# Side-chain swaps in a minibinder against an SCP domain-containing protein

The target is an SCP domain-containing protein from Chlamydomonadales.

Target sequence: MYRSRHSAPDLVWSERLQKAAQDWADNCWFQHSRSAYGENLALGYPAISAVVDAWYAENAVYDYDNPSFNAGHFTALVWAKTSMVGCAIGVCPQGVSYEGGVWIGKLYVCMYFPPGNNLGGFKDNVFPPISGGRRRQAQQDGEL

Starting binder sequence: MEIEVIVIEGEKYLRVSLTVRNKDGKIRTPRSTVDLIPLDLKRDYTEKELREIAEKYTKGVEDQ

Structure prediction before any mutation:
């Protein structure tokens, strides 16, 4: 749903990316993998829908005329050339390593291929919403 | 902020991780993503140079 709003083709779920995301999430580190994939992380959200909504909400500060990294979760989510996604949840009963401590919460990992957020590619890959100035419908369909 | 040099399909990038945190002190729900800054494929960079490049393009993002 979010991608079509921004004129991006729907993602295809990739079992390879999902497995990579799960293997990484099971380490229970709030830390990016060293893969060549695009990657969004979140910790401590109650559900994947809340995670995706938080990632997308960054669209509110994104300047389509002067792109920057200030809405990186949103731009990764809607990057037009990205074609595949795989996501996983690390349940992490012993907690998640973050900032030198251990945090109780679910670790969410989504991996994207080809990777987005390339500095020179924003205008070709992140488009304004097709709804124009109309208010956004509140329902979210779990687009990852 | 973490940085790493990576090569993807013959192009060199500085891969930068950026973390956004909940600042209200009540619930800690950080999120993080990665960004790619093109580098010159034929140039070797010092750690200092790489951090300066990363800071140039991520300045202001950390004011969220």
């Amino acid at each position: 749903m979010y991608r079509s709003r921004h004129s991006a083709p729907d993602l295809v779920w990739s079992e390879r990316l999902q497995k990579a995301a799960q293997d990484w999430a099971d380490n229970c580190w709030f830390q990016h993998s060293r893969s060549a994939y695009g990657e969004n992380l979140a910790l401590g959200y109650p559900a994947i829908s809340a995670v995706v909504d938080a990632w997308y909400a960054e669209n509110a500060v994104y300047d389509y005329d002067n792109p920057s990294f200030n809405a990186g979760h949103f731009t990764a989510l809607v990057w037009a050339k990205t074609s595949m996604v795989g996501c996983a949840i690390g349940v992490c009963p012993q907690g998640v390593s973050y900032e030198g401590g251990v945090w109780i919460g679910k670790l969410y990992v989504c991996m994207y291929f080809p990777p987005g957020n390339n500095l020179g590619g924003f205008k070709d890959n992140v488009f304004p919403p097709i709804s124009g100035g109309r208010r956004r419908q509140a329902q979210q369909d779990g687009e990852l | 902020m973490e940085i790493e040099v990576i090569v993807i399909e013959g192009e060199k990038y500085l891969r930068v991780s950026l973390t956004v945190r909940n600042k209200d002190g009540k619930i800690r729900t950080p999120r993080s993503t990665v960004d790619l800054i093109p580098l010159d494929l034929k140039r070797d960079y010092t750690e200092k140079e790489l951090r300066e490049i990363a800071e140039k393009y991520t300045k202001g993002v950390e004011d969220q």

Every structure and outcome described here is a computed prediction, not an experimental result.

## Trial 1: I6D/R28N

Each trial alters the best binder so far, called the reference, which is initially the starting design. Binder I6, in strand 1, rests on target A36, and loop residue R28 lies against target W103. Carrying I6D/R28N, the modelled complex appears less stable than the reference, so the swaps are dropped.

N28 still meets target W103, but D6 only grazes target S35, and binder I8 also leaves A36. Charge may suit this small nonpolar contact poorly.

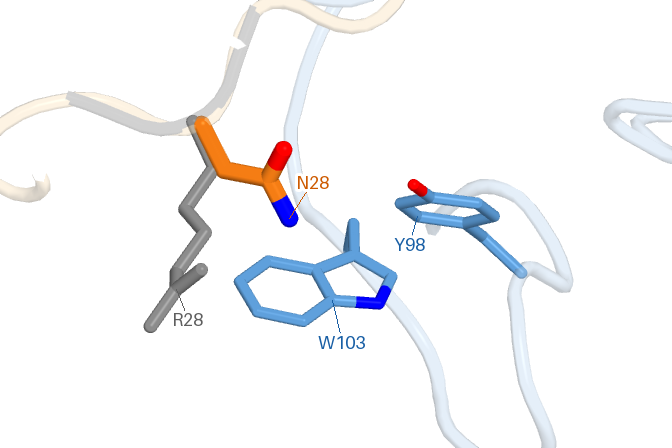
R28N beside target Y98 and W103, with the old side chain gray, the new one orange and target residues blue. Each close-up shows one of several predicted models, with close polar atoms joined by dashes; the text goes by what most predictions agree on, which may be fewer bonds.

## Trial 2: V34Q/T58L

Binder V34, in strand 3, sits against target H32 and G38, while T58 in the helix brushes target F69. The V34Q/T58L variant is predicted to bind more weakly.

Q34 keeps its backbone hydrogen bond to target N117 but loses G38, and L58 makes no lasting contact. Compact valine probably fits beside the glycine better than the longer, polar glutamine.

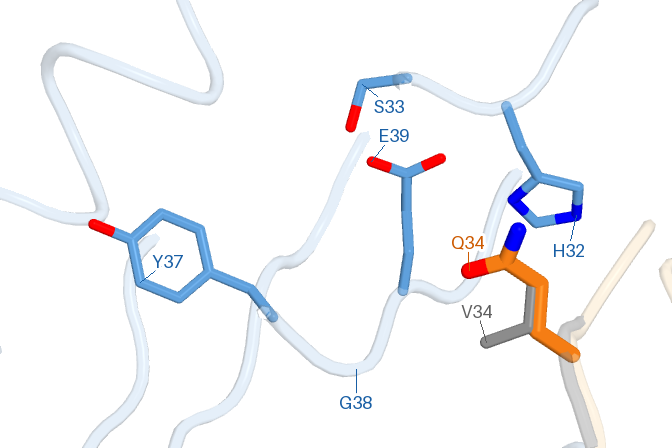
V34Q near target H32, G38 and E39.

## Trial 3: R21F/R31Y/Q64N

Binder loop residue R21 forms a salt bridge with target E99. R31, in strand 3, forms another with target E58 and lies against A42, W55 and H73. Binder Q64 has no lasting contact. With these swaps, predicted affinity falls sharply.

The variant cannot be placed reliably on the target, so its contacts are unknown. Removing both arginines from their acidic partners is a plausible cause.

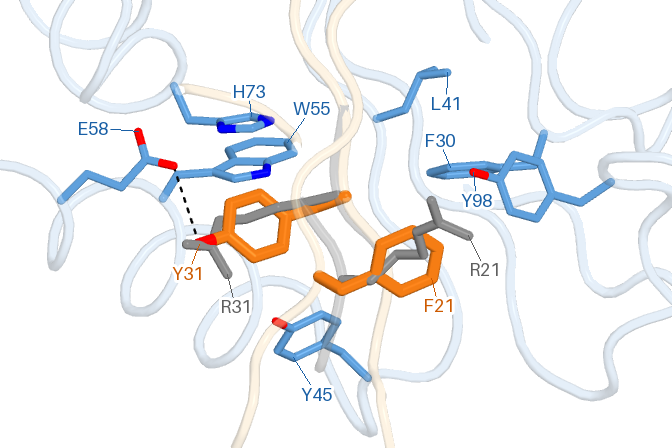
R31Y and R21F with target W55, E58, H73 and Y98.

## Trial 4: I6Y/T33Y/P38F

Binder I6 touches target A36, and P38, in strand 3, touches target L119. T33, in the same strand, nestles against target G72 and H73 and hydrogen-bonds to N40 and the E39 backbone. The prediction for I6Y/T33Y/P38F is a steep decline in affinity.

No dependable binding arrangement emerges. Tyrosine may be too large for the threonine's polar niche, although all three swaps add bulk.

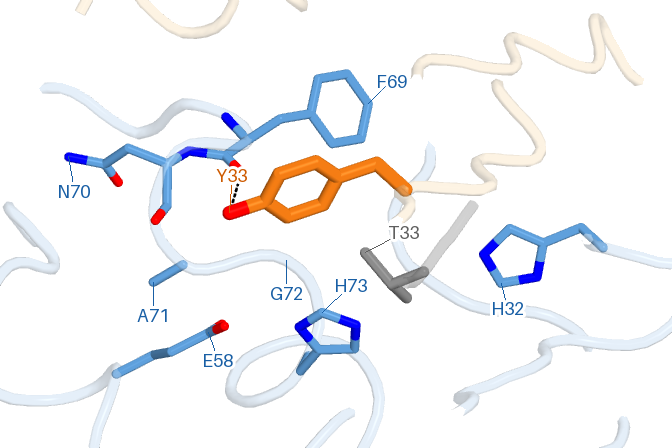
T33Y among target H32, F69, G72 and H73.

## Trial 5: R15Q/T29I

Binder R15, in strand 2, hydrogen-bonds to the backbone of target S33. Loop residue T29 touches target G44 and Y45, bonding to the latter through its own backbone. Carrying R15Q/T29I, the modelled complex appears far less stable.

Q15 bonds to the backbone of target S35 instead, while I29 loses target G44 and the bond to Y45. Either change in hydrogen bonding could contribute.

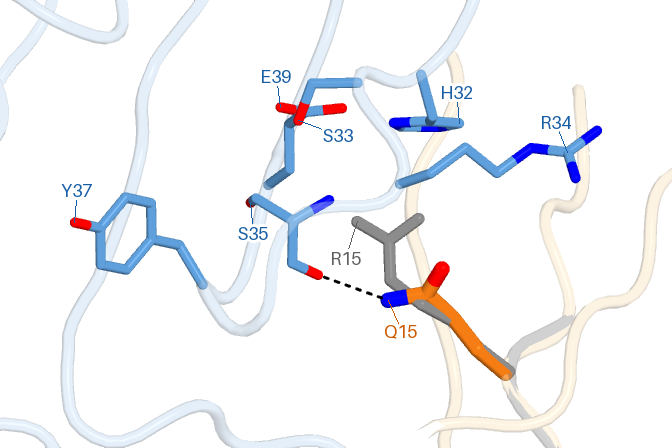
R15Q beside target S33, S35 and E39.

## Trial 6: E2A/R31Y/L36V

Binder E2, in strand 1, grazes target Q31, and R31 pairs with target E58. L36, in strand 3, touches target P115 and shares backbone hydrogen bonds with N117 and L119. The variant is predicted to be a much weaker binder.

Its position on the target is uncertain. R31Y again accompanies a large loss, suggesting that the arginine matters, though the swap is not isolated.

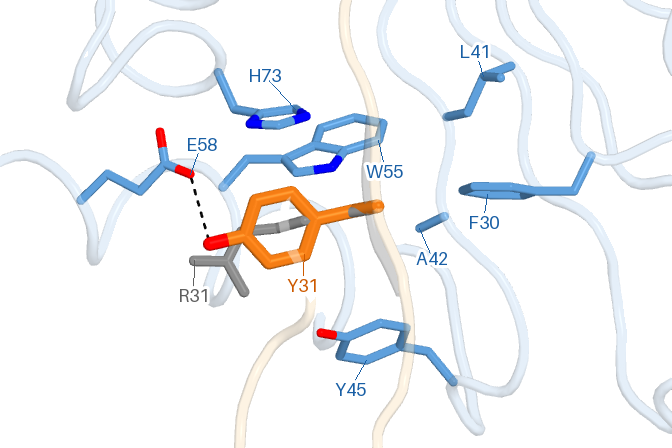
R31Y among target A42, W55, E58 and H73.

## Trial 7: S17N/S32G/T58Y

Binder S17, in strand 2, touches target H32, and T58 skims target F69. S32, in strand 3, fits against target F30, H32 and L41, with hydrogen bonds to H32, L41 and H73. With these swaps, affinity is expected to drop greatly.

The modelled complex is too uncertain to yield contacts. Glycine lacks serine's hydroxyl and makes a backbone more flexible, which could unsettle strand 3.

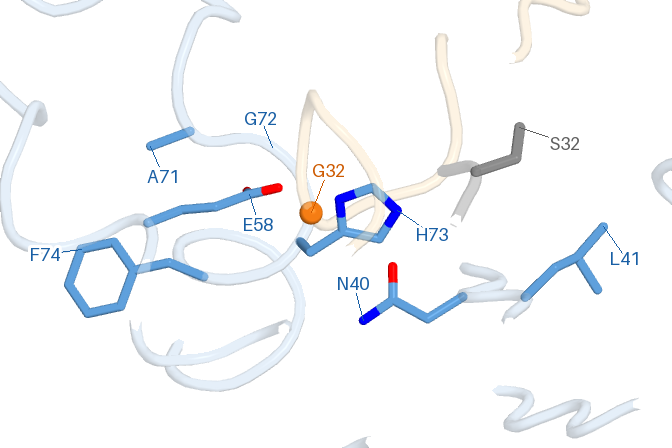
S32G, laid onto the reference's pose, near target N40, L41 and H73.

## Trial 8: N22D/D35L/Y57E

Binder D35, in strand 3, touches target F69 and hydrogen-bonds to N117. Helix residue Y57 rests on target F69 and L119, while loop residue N22 has no lasting contact. Predicted affinity improves, and N22D/D35L/Y57E becomes the reference.

L35 lies against target F69 and N117 without the hydrogen bond, and E57 retains only L119. Elsewhere, binder I27 and R21 gain contacts with target Y98, and R15 reaches the target Y37 backbone. Leucine is probably a better neighbour for a phenyl ring than charged aspartate, but its contribution cannot be separated from the others.

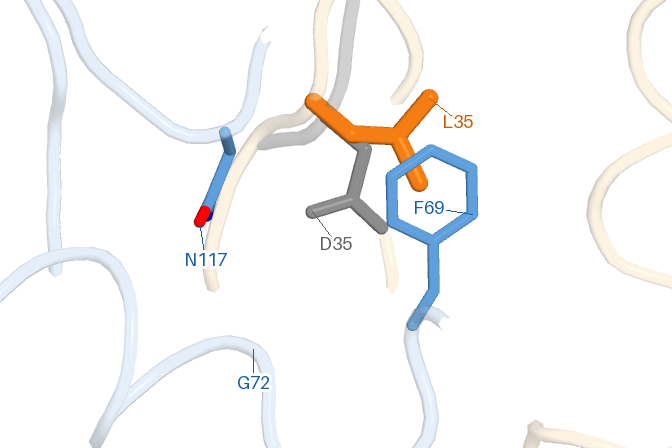
D35L beside target F69, G72 and N117.

## Trial 9: E4K/L18Y/R21S

Binder E4, in strand 1, lies against target R34, and L18, in strand 2, against target F69. R21 bonds to target Y98 and E99. Carrying E4K/L18Y/R21S, the modelled complex appears less stable.

K4 adds a bond to the target R34 backbone, but Y18 and S21 only skim the surface, and binder I27 leaves target Y98 and W103. The lost salt bridge and looser packing are likely contributors.

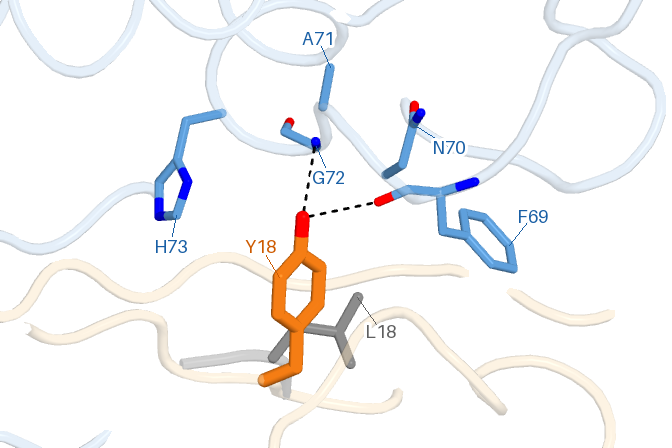
L18Y near target F69, N70, G72 and H73.

## Trial 10: E4Y/R31M/T33N

Binder E4 touches target R34, R31 pairs with target E58, and T33 bonds to target E39 and N40. The variant is predicted to bind far more weakly.

Y4 gains bonds to the target backbone. M31 still meets target W55 and H73 but cannot form a salt bridge, and the N33 side chain bonds to target H73 in place of E39 and N40. Packing alone seems unable to replace these polar pairings.

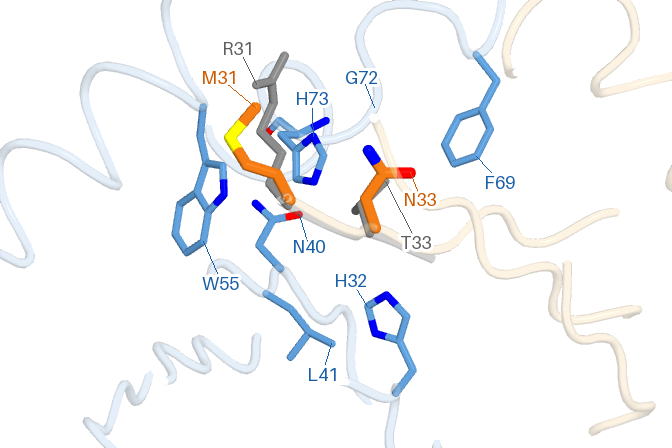
R31M and T33N with target N40, W55, G72 and H73.

## Trial 11: E4L/T33F/E57H

Binder E4 and E57 touch target R34 and L119 respectively, while T33 occupies its niche by target N40. With E4L/T33F/E57H, affinity is expected to decrease.

L4 and H57 keep those partners. F33 stays against target G72 and H73 but loses the hydrogen bonds to E39, N40 and H73, again suggesting that a small hydroxyl-bearing residue suits this site.

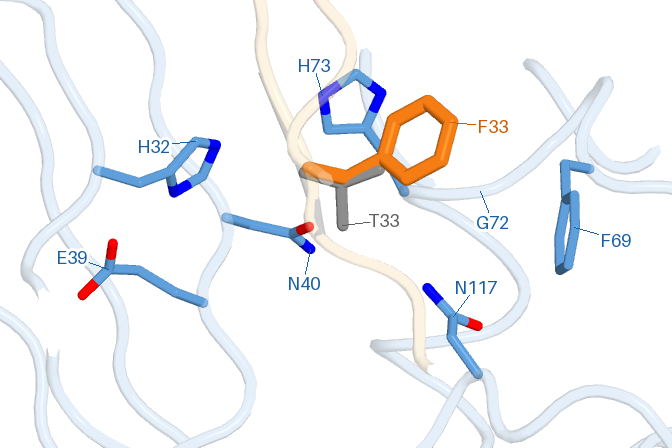
T33F among target E39, N40, G72 and H73.

## Trial 12: E4V/S17G/D44N

Binder E4 touches target R34, S17 touches target H32, and loop residue D44 has no lasting contact. Predicted affinity is about level with the reference, which is retained.

V4 still meets target R34, G17 scarcely reaches H32, and binder R15 gains a salt bridge with target E39. Either these positions are tolerant or the effects cancel.

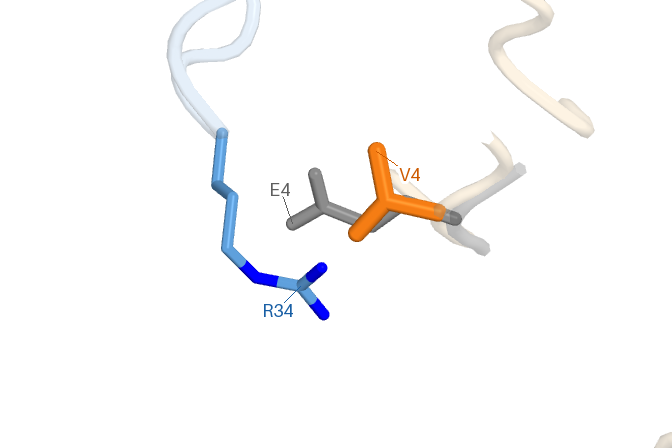
E4V beside target R34.

## Trial 13: R15K/E55K

Binder R15 hydrogen-bonds to the backbone of target S33, S35 and Y37, whereas helix residue E55 has no stable target partner. Carrying R15K/E55K, the modelled complex appears less stable.

K15 keeps target S33 and S35 but loses Y37. Lysine preserves the charge, so arginine's broad, branched hydrogen-bonding tip may be what matters. An indirect effect of E55K remains possible.

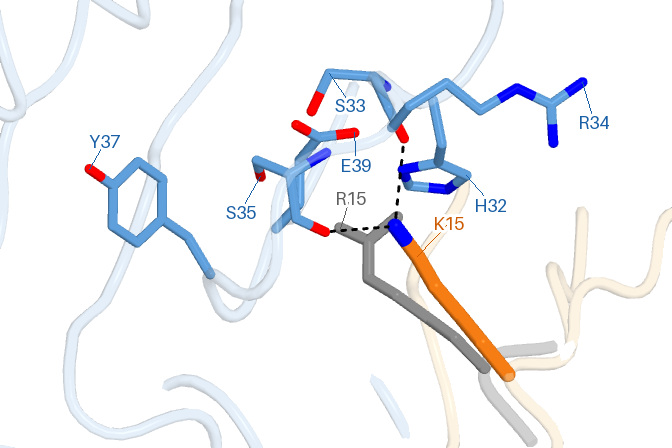
R15K near target S33, S35 and Y37.

## Trial 14: I6F/R28E

In this reference, binder I6 only brushes target A36, and R28 grazes target L43 and G44. The I6F/R28E variant is predicted to be a weaker binder.

F6 settles on target A36, and E28 engages target Y98 and W103. However, binder I27 loses both rings, and V34 loses a backbone bond to target E39. The new contacts may be worth less than those lost.

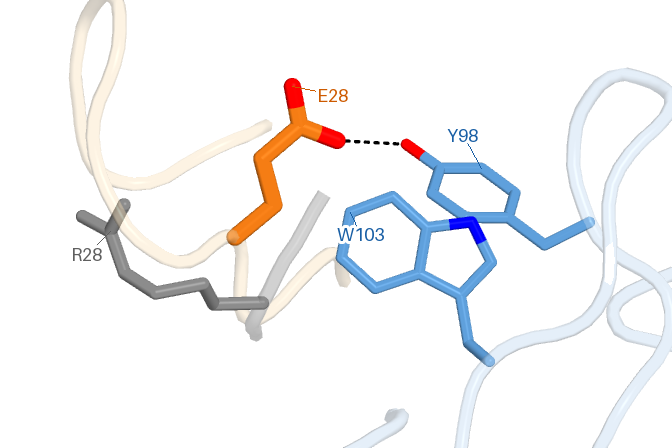
R28E beside target Y98 and W103.

## Trial 15: P38L/L41K

Binder P38 rests on target L119, while binder L41, in a loop, makes no lasting contact. With P38L/L41K, predicted affinity decreases.

Neither new residue holds onto the target, and binder Y13 loses target N118. Proline's rigid ring may help position this end of strand 3.

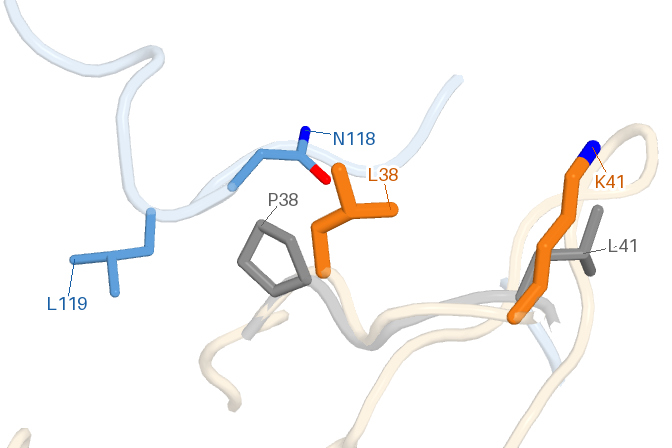
P38L and L41K with target N118 and L119.

## Trial 16: E4V/I6V

In strand 1, binder E4 touches target R34, and I6 skims target A36. The prediction is an improvement in affinity, and E4V/I6V is carried into the reference.

V4 keeps target R34, and V6 sits against A36. Binder E2 gains packing with target H32, and R15 a salt bridge with target E39. Short, strand-favoring valines may let the sheet settle closer. Because E4V brings no net gain in trial 12, I6V may matter more, though that trial's other swaps cloud the comparison.

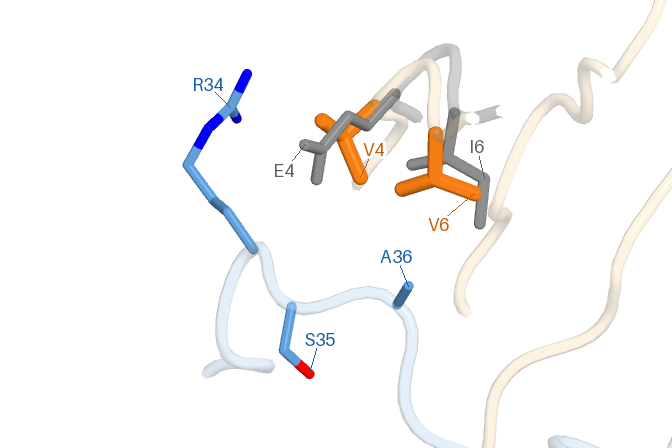
I6V and E4V beside target R34, S35 and A36.

## Trial 17: R15E/V20I/E57D

Binder R15 now combines its bonds to the target backbone with a salt bridge to target E39. V20, in strand 2, grazes target E58 and H73, and E57 touches target L119. Carrying these swaps, the modelled complex appears far less stable.

I20 and D57 keep their predecessors' contacts. E15 pairs with target R34 but forfeits the arginine's whole network, making the charge reversal the likeliest cause.

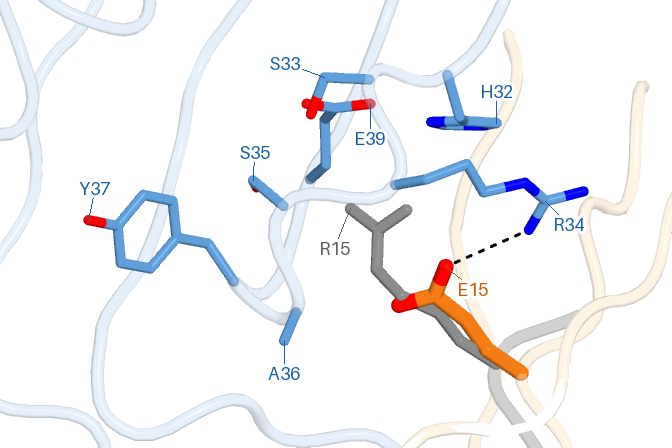
R15E among target S33, R34, S35, Y37 and E39.

## Trial 18: V6I/E9D/T29L

Binder V6 touches target A36, T29 touches target G44 and Y45, and loop residue E9 has no stable partner. The variant is predicted to bind more weakly.

I6 and L29 keep those contacts, but binder I27 loses target Y98 and W103. The larger leucine may shift its loop, or the longer isoleucine may fit less well in strand 1.

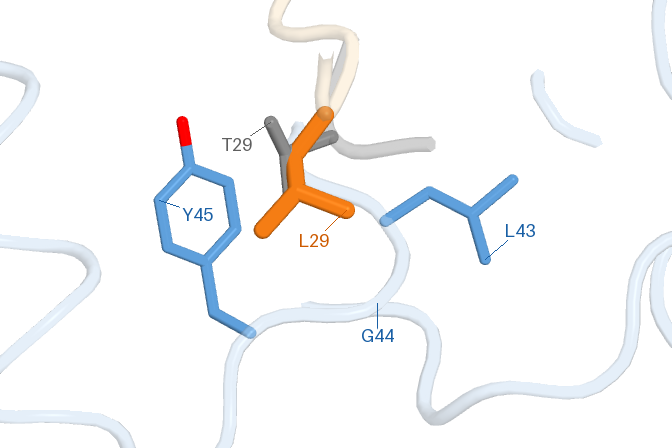
T29L beside target L43, G44 and Y45.

## Trial 19: V6I/T29L/K48E

Binder V6 again starts on target A36 and T29 on target G44 and Y45, while helix residue K48 has no lasting contact. With V6I/T29L/K48E, affinity is expected to fall.

I6 and L29 retain their partners, and binder I27 again loses both target rings. The repeated result implicates the shared V6I/T29L pair without distinguishing between its members.

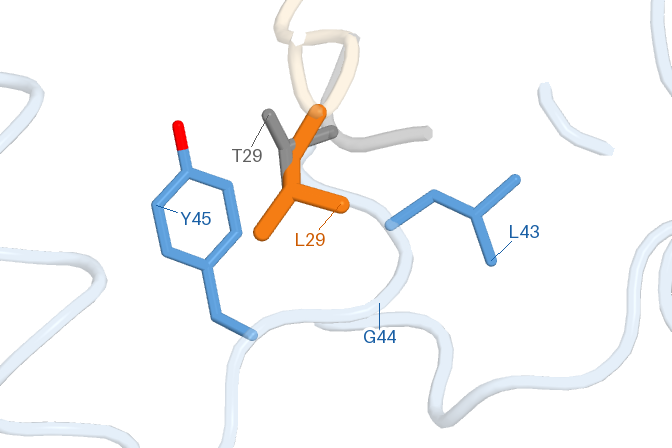
T29L with target L43, G44 and Y45.

## The final design: E4V/I6V/N22D/D35L/Y57E

The best design combines the swaps of trials 8 and 16. It is predicted to bind better than the starting design, and its interface is modelled with confidence.

Final binder sequence: MEIVVVVIEGEKYLRVSLTVRDKDGKIRTPRSTVLLIPLDLKRDYTEKELREIAEKETKGVEDQ

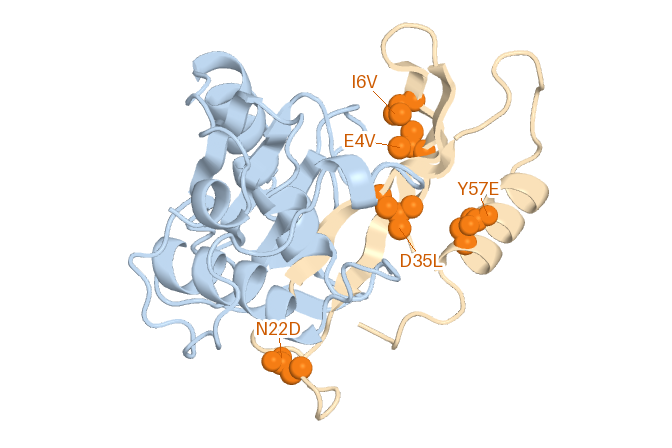
The whole final complex, with the target pale blue, the binder pale orange and side chains that differ from the start as orange spheres.

## What this target wants from a binder

The predictions favor an extended binder segment, P30 to L36, anchored by backbone hydrogen bonds to target L41, L43, N117 and L119. Since swaps come in groups, individual side-chain preferences are inferences. Position 31 favors arginine to pair with target E58, positions 32 and 33 favor small hydroxyl-bearing residues, and position 34 favors compact valine. Leucine at 35 suits target F69, and proline at 38 suits target L119.

Around this core, the predictions favor binder R15 for the target's backbone and E39, and binder R21 for target E99. Valines at 4 and 6 fit against target R34 and A36. In the loop, the favored arrangement keeps binder T29 and leaves I27 against target Y98 and W103.

The predictions disfavor replacing the arginines at binder positions 15, 21 and 31, placing glycine at 32 or aromatic rings at 33, and enlarging residues 6, 29 or 34.